A nanobody against a Toprim domain-containing protein

The target, a Toprim domain-containing protein from Candidatus Thermoplasmatota (possibly one domain of it): MERQELLEALGKGLREVDAVVVEGARDEEALRSLFPWVNVVRLNTGRDMVSLAEELSSLYARILVLTDFDRKGRILGRRLSHLLRSMGVAVDDALRREFASLGLVHVEELPAVIERITTQ

The starting nanobody, numbered sequentially like the target: EVQLQASGGGLVQPGGSLRLSCAASGITVGRNVMSWYRQAPGKQREVVATIALYGITYYQDSVEGRFTISRDMAKNTVYLQMNSLKPEDTAVYFCNALNVFSGFREYWGQGTQVTVSS

Co-folded model of the target and the binder:
Amino acid sequence: MERQELLEALGKGLREVDAVVVEGARDEEALRSLFPWVNVVRLNTGRDMVSLAEELSSLYARILVLTDFDRKGRILGRRLSHLLRSMGVAVDDALRREFASLGLVHVEELPAVIERITTQ
Amino acid sequence: EVQLQASGGGLVQPGGSLRLSCAASGITVGRNVMSWYRQAPGKQREVVATIALYGITYYQDSVEGRFTISRDMAKNTVYLQMNSLKPEDTAVYFCNALNVFSGFREYWGQGTQVTVSS
Repeated sequence: MERQELLEALGKGLREVDAVVVEGARDEEALRSLFPWVNVVRLNTGRDMVSLAEELSSLYARILVLTDFDRKGRILGRRLSHLLRSMGVAVDDALRREFASLGLVHVEELPAVIERITTQ
Repeated sequence: EVQLQASGGGLVQPGGSLRLSCAASGITVGRNVMSWYRQAPGKQREVVATIALYGITYYQDSVEGRFTISRDMAKNTVYLQMNSLKPEDTAVYFCNALNVFSGFREYWGQGTQVTVSS
């Protein structure tokens, strides 16, 4: 009940964005394990951030930047979000805050965090 | 009905301290994500501090190290300890509860004024 309701609410938010940017492959695996239909883009592919932001802005109008919530992830996320906004992309800060509100620190932990908060 | 009663604001000199309280009824502070927001004149409301379901805390960069959010489950109350206050902290402070199990439904308290002035 709580798990299904939580996943439905997060999923509804995810359907409102054109793509979700995560840091790496483990983050993508975690997100797709719960939301297999989400269009996920990885930040850690060897491309520079400006080139990635330019590509994303040419393809998508609304993006969730879902980097980790530790200091490094917040810095990466702010840099990418600034670039995307400067190129006319809507960055969904509200949805990012919803993921943070779960007590999520590393995006790859998302399935375990959801299990923990919904079984207690 | 859900009520969030914020209190503890006031006038304080720079470098001083205040402790804000948010007494909750109709919800359980341990089953909601609890936050303090603030709104300065002419600015948008912004989140200051958050305590998540397992006690993980988040702070706005400008207050980290100076402010501490905490909760008392027995009193169903959330606190914001504000130390080393600066004039830029002057704002109305609001208590917020977020229920992640009901589609991220939010509840807001009335604000309490904090003024930092010499």

The site was largely helical. From the nanobody's CDR3, F104 lay among target L6, A9, L10, E98 and L102, with V100 against target L102 and F101 against target E2 and I117. In CDR1, R31 formed a salt bridge with target E2 and V33 met target S101. CDR2 reached target L104, R116 and I117, and framework D61 paired with target R78.

All structures and binding effects here were computed, not measured, and may be mistaken. Each candidate carried substitutions in the incumbent, the best nanobody up to that point.

The first candidate made R105->K and E106->Q, at CDR3 positions with no lasting hold on the target. The model expected binding to stay about level. Neither new side chain found a partner, and the starting design remained the incumbent.

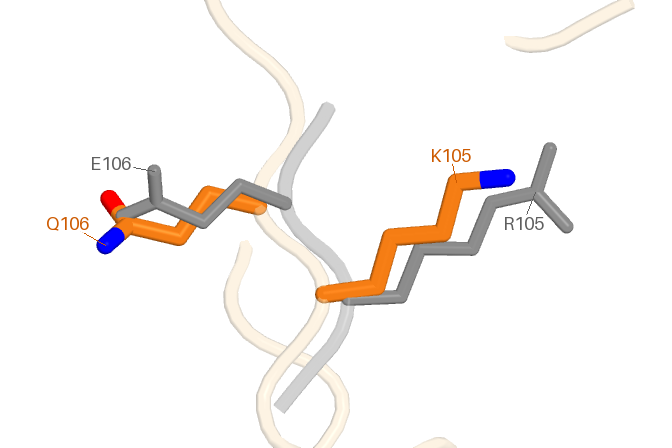
E106->Q and R105->K, with old side chains gray and new ones orange; target residues, blue in these close-ups, are too distant to appear here. Only one of the repeated predictions is pictured each time, with dashes for its possible hydrogen bonds; the description keeps to bonds found in a majority of the models.

Next came L53->V and Y54->H in CDR2. Both old residues lay against target I117, and the tyrosine also met target R116 and hydrogen-bonded to its backbone. The pair favored predicted binding and was carried forward. V53 still met target I117, while H54 bonded to the backbone of target L102 and G103. Nanobody R31 gained a bond to the target I117 backbone, and nanobody F101 reached target T118. The smaller side chains may have let the loops settle closer.

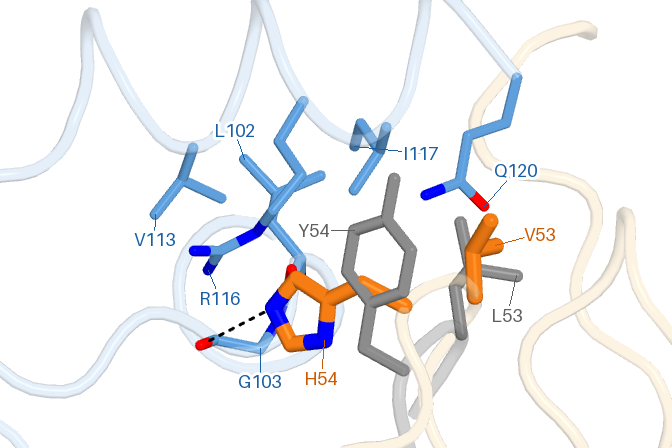
Y54->H and L53->V near target L102, G103, R116 and I117.

R31->L and F104->L replaced the arginine that bridged to target E2 and the ring lying among target L6, A9, L10, E98 and L102. This nanobody was predicted to bind far less tightly, and could not be placed reliably. Leucine offers neither the charge nor the broad flat face, so either loss could have been responsible.

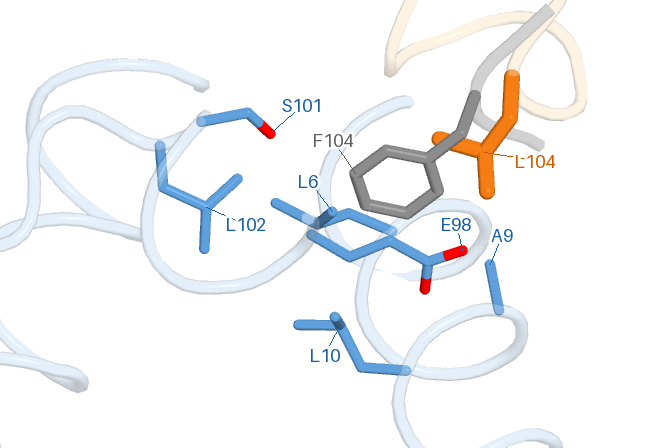
F104->L, laid onto the incumbent's pose, among target L6, A9, L10 and L102.

V53->L, H54->Y and R105->K altered the valine on target I117, the histidine bonded to target L102 and G103, and an unengaged arginine. Modelled engagement waned. Y54 returned to target R116, and the contacts from nanobody R31 to target I117 and from nanobody F101 to target T118 vanished. Since R105->K had seemed harmless, the CDR2 reversal was the likely cause.

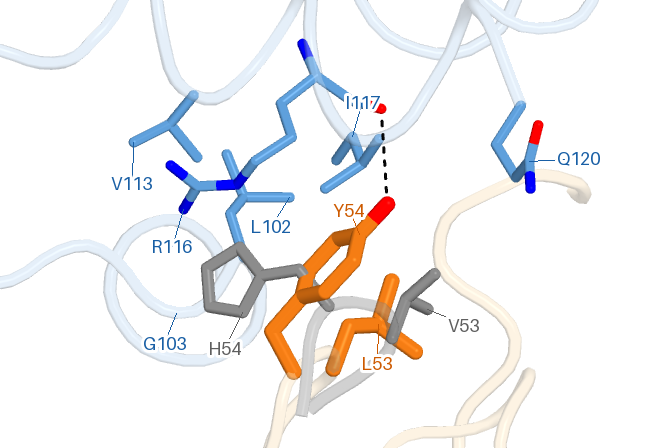
H54->Y and V53->L near target G103, R116 and I117.

V33->T, in CDR1, changed a valine that only grazed target S101. With it came H54->Y, at the histidine bonded to target L102 and G103, and R105->K, away from the interface. The model expected binding to rise, and this became the incumbent. T33 hydrogen-bonded to the target S101 backbone and Y54 to that of target R116. Nanobody Y37 and Y58 gained bonds to target R97 and A100 respectively, though R31 lost its bond to target I117. Threonine adds a hydroxyl to valine's shape and plausibly helped, but this candidate also differed from the preceding one in keeping V53.

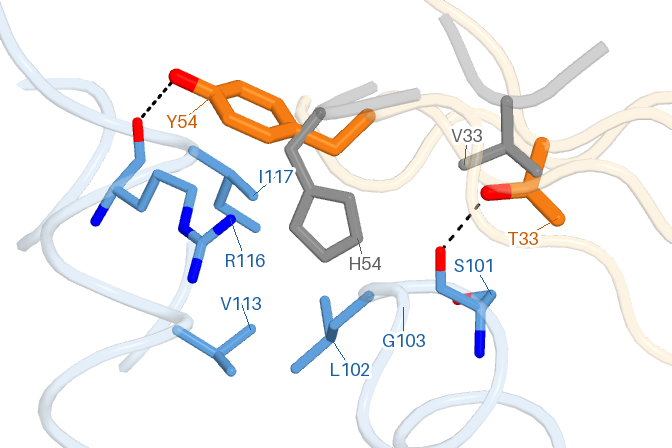
H54->Y and V33->T near target S101, G103, R116 and I117.

R31->N, S35->W and N96->W replaced the partner of target E2, a serine brushing target R97, and an asparagine hydrogen-bonded to that same arginine. Together they strongly disfavored predicted binding, leaving no dependable complex. The salt bridge was forfeited, and the tryptophans may have crowded target R97.

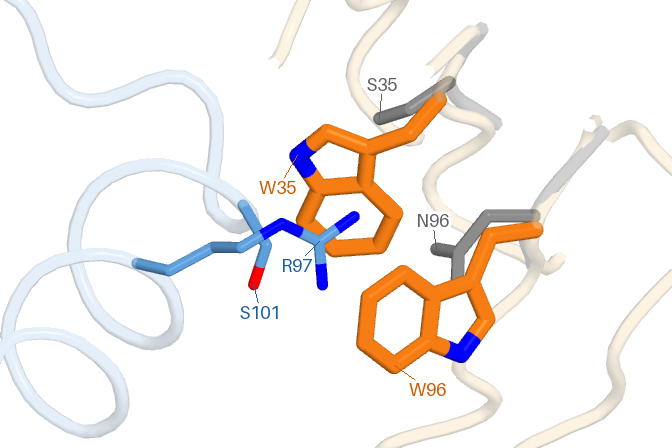
S35->W and N96->W, laid onto the incumbent's pose, beside target R97 and S101.

S35->Q and Y59->D changed residues at the fringes of target R97 and R74 respectively, while F104->K changed the ring beside target L6 and L10. The nanobody was expected to bind much less tightly, with no settled position. Burying a charge among leucines is costly and was the most obvious suspect.

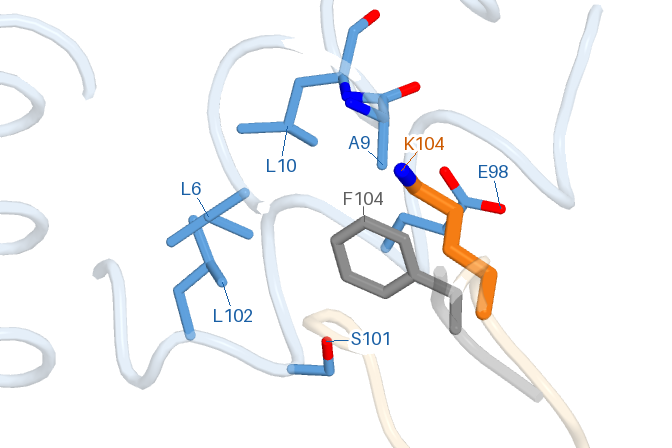
F104->K, laid onto the incumbent's pose, among target L6, A9, L10 and E98.

I56->V shortened a CDR2 residue resting on target G103, and F104->W enlarged the ring in the target's leucine-lined patch. Computed engagement fell sharply, and the docking became uncertain. Tryptophan may have been too large for the patch, although the trimmed isoleucine could have contributed.

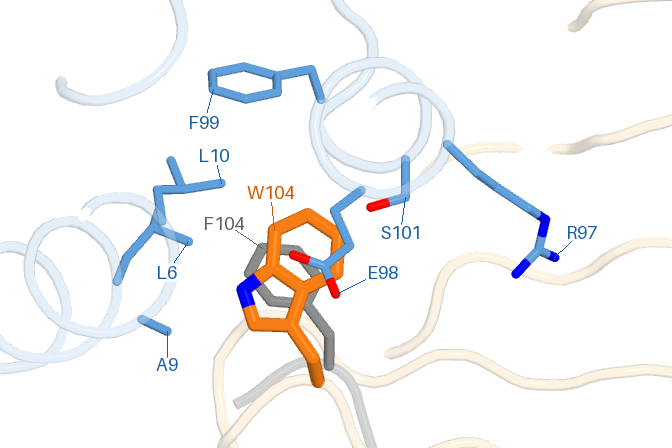
F104->W, laid onto the incumbent's pose, among target L6, A9, L10 and E98.

T33->V removed the hydroxyl at target S101, A52->S added one near target S101 to G103, and F104->L again altered the ring in the patch. The model expected binding to fall steeply and found no convincing arrangement. Leucine at 104 had now fared badly with different companions, suggesting that hydrophobicity alone was insufficient there.

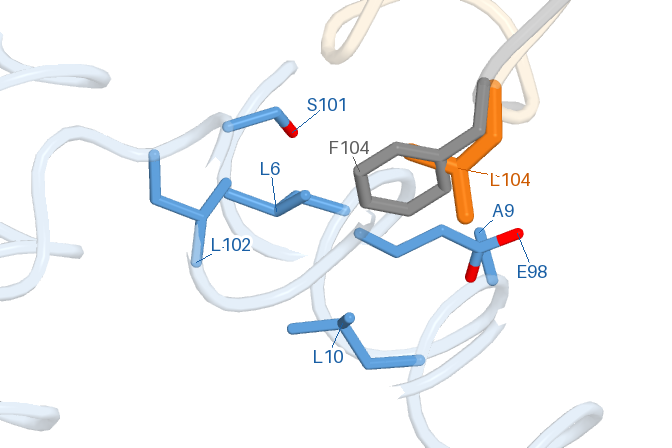
F104->L, laid onto the incumbent's pose, near target L6, L10, S101 and L102.

Y54->R, N96->S and L98->V changed the tyrosine on target R116 and I117, the asparagine bonded to target R97, and a leucine skimming target R97 and S101. The set was about neutral for predicted binding and was not kept. R54 bonded to the target G103 backbone but sat near the like charge of target R116. Nanobody positions 37, 96 and 106 lost their polar links to target R97, while nanobody E64 gained a salt bridge to target R74. Gains and losses apparently cancelled.

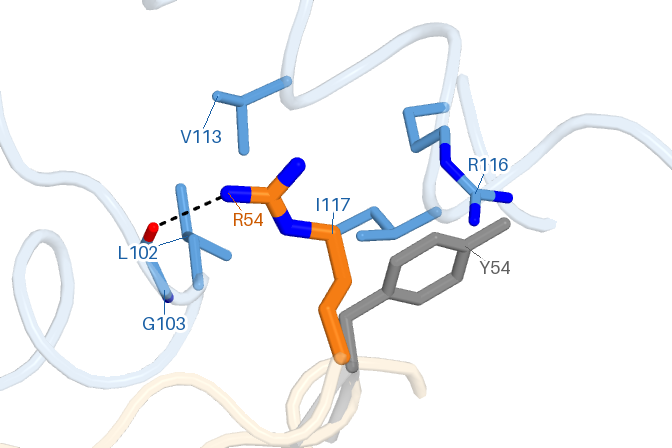
Y54->R near target G103, V113, R116 and I117.

R31->K and T33->V altered the CDR1 residues that held target E2 and S101. This nanobody was predicted to bind far more weakly, with no trustworthy placement. Lysine keeps the charge but lacks arginine's reach and forked hydrogen bonding. That may have mattered, since earlier designs had docked with V33.

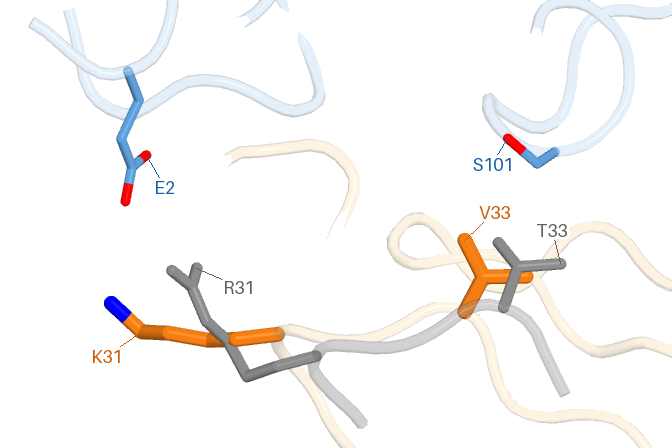
T33->V and R31->K beside target S101 and E2.

T33->V and Y54->F stripped hydroxyls from residues bonded to the backbone at target S101 and R116, and L98->K put a charge on the leucine position near target R97. Predicted engagement dropped heavily, and no clear complex emerged. Lost hydrogen bonds or repulsion from target R97 could each have explained it.

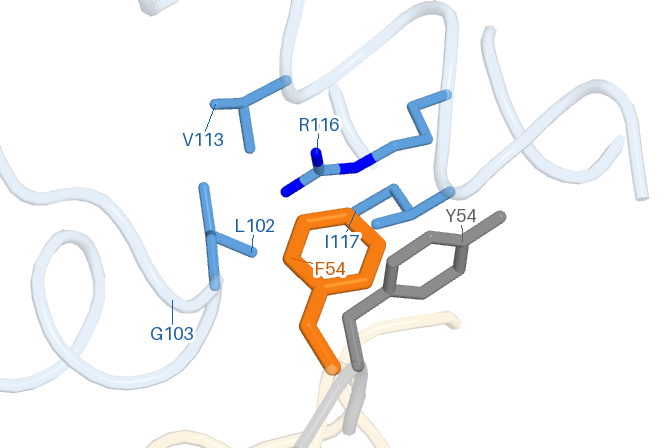
Y54->F near target V113, R116 and I117.

T33->V was then combined with F101->Y, at the ring against target E2 and I117, and E106->D, at a glutamate that in this incumbent paired with target R97. The model expected a large fall in binding and gave no reliable structure. The changes were chemically modest, and the contacts did not identify a culprit.

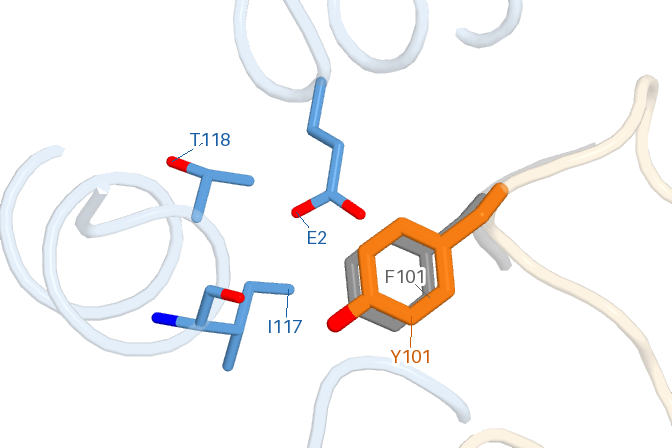
F101->Y, laid onto the incumbent's pose, near target E2, I117 and T118.

T33->A, L98->F and F101->W shrank the threonine on target S101, enlarged the leucine bordering target R97 and S101, and widened the ring on target E2 and I117. Predicted binding was essentially unaffected, so the incumbent stood. A33 lost the hydrogen bond, but nanobody V53 made a backbone bond to target S101. F98 lay across target R97, E98 and S101, and W101 covered target E2, I117 and T118. The threonine hydroxyl was thus dispensable here, perhaps because these contacts compensated.

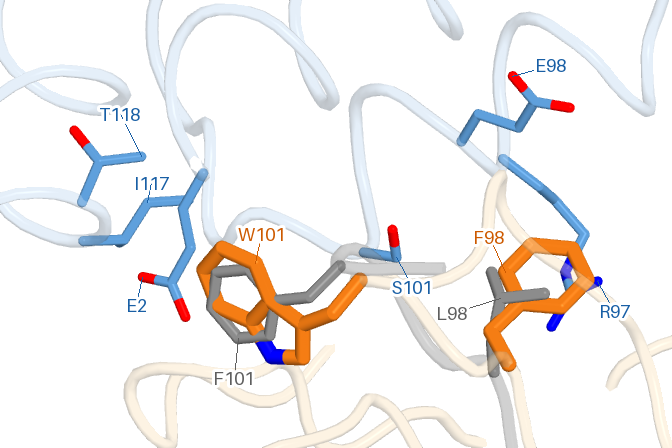
F101->W and L98->F near target E2, R97, E98, S101 and I117.

T33->V and Y54->F, at the residues bonded to target S101 and R116, were joined by F104->G in the leucine-lined patch. The nanobody was expected to bind far less tightly, and its position was unresolved. Glycine would leave the patch empty and loosen CDR3, though the other two substitutions had also appeared in poor candidates.

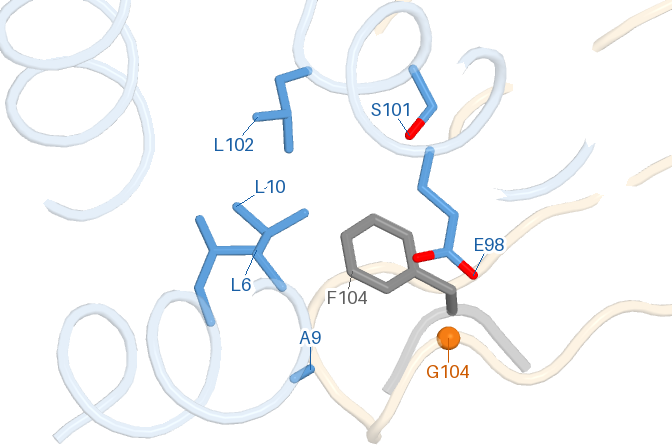
F104->G, laid onto the incumbent's pose, by target L6, A9, L10 and L102.

R31->K, Y54->F and F104->V altered the contacts with target E2, R116 and the patch, respectively. Modelled engagement weakened greatly, without a credible complex. Valine probably could not span the patch, but blame could not be apportioned.

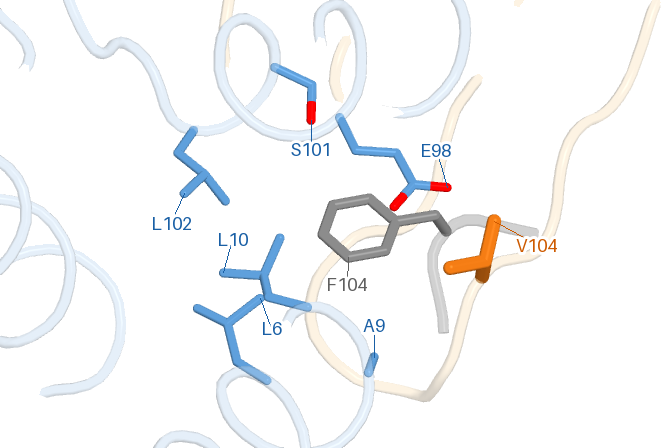
F104->V, laid onto the incumbent's pose, by target L6, A9, L10 and L102.

A52->L enlarged an alanine just short of target S101 to G103, F101->Y modified the ring on target E2 and I117, and F104->R replaced the one in the patch. The model expected binding to drop drastically and could not settle on a placement. Crowding at 52 and a charge among the target's leucines were both plausible causes.

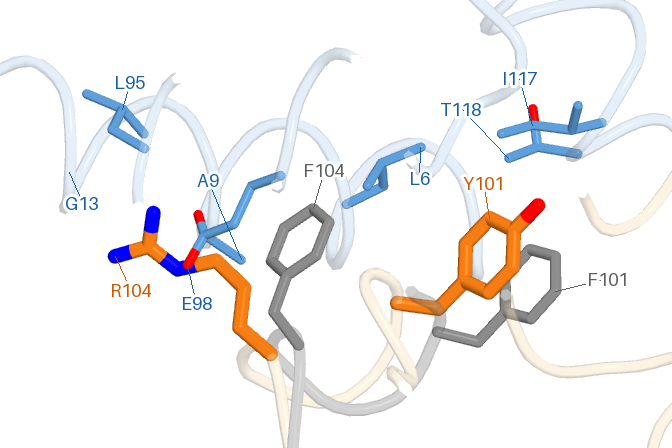
F104->R and F101->Y, laid onto the incumbent's pose, near target L6, A9, E98 and I117.

S35->K, Y54->N and Y58->L replaced the serine near target R97, the tyrosine on target R116 and I117, and the tyrosine bonded to the backbone of target A100 and L104. The combination favored predicted binding and became the incumbent. K35 hydrogen-bonded to target S101, N54 bonded to the target G103 backbone, and L58 rested against target R74, which gained a salt bridge from nanobody E64. Nanobody Y37 and E106 released target R97, and V53 left target I117. The grip seemed to shift toward target G103 and R74, with no single substitution clearly responsible.

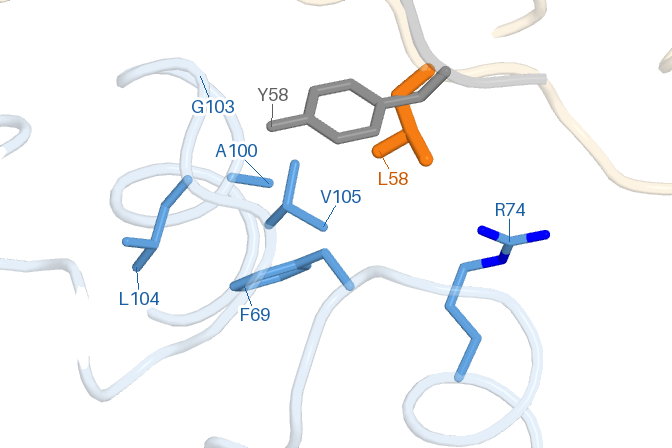
Y58->L near target F69, R74, A100 and L104.

That candidate was the best overall, with a confidently modelled interface and far better predicted binding than the start. It carried V33->T, S35->K, L53->V, Y54->N, Y58->L and R105->K.

Its sequence: EVQLQASGGGLVQPGGSLRLSCAASGITVGRNTMKWYRQAPGKQREVVATIAVNGITLYQDSVEGRFTISRDMAKNTVYLQMNSLKPEDTAVYFCNALNVFSGFKEYWGQGTQVTVSS

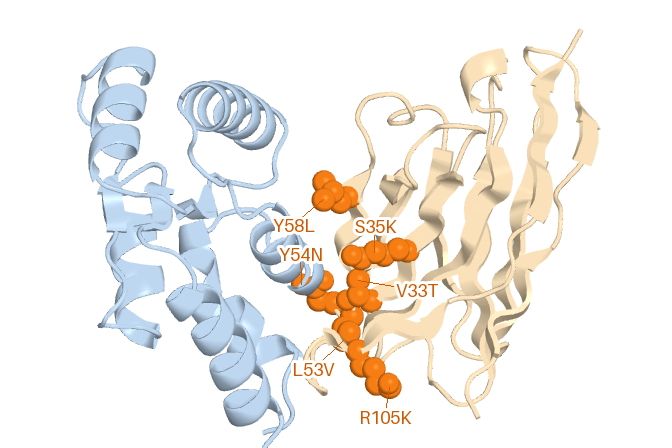
The final complex, with the target pale blue, the nanobody pale orange and side chains that differ from the start as orange spheres.

The predictions favored keeping nanobody F104 against target L6, A9, L10, E98 and L102, and nanobody R31 against target E2. Every candidate that changed either fared far worse, although neither was changed alone. Beside them, the modelled interface used nanobody V100 on target L102 and an aromatic at nanobody 101 on target I117, where phenylalanine or tryptophan served.

Along target S101 to G103, the predictions favored hydrogen-bonding side chains: threonine at nanobody 33, lysine at 35, and asparagine or histidine at 54, with I56 covering the glycine. Target R74 and R78 were met by the acidic framework residues D61 and E64, with L58 alongside, whereas polar links to target R97 appeared expendable. Above all, the predictions argued against shrinking, enlarging or charging nanobody 104 and against replacing R31. With less certainty, they also argued against phenylalanine at 54, tyrosine at 101 and a return to valine at 33, each seen in poor candidates alongside other substitutions.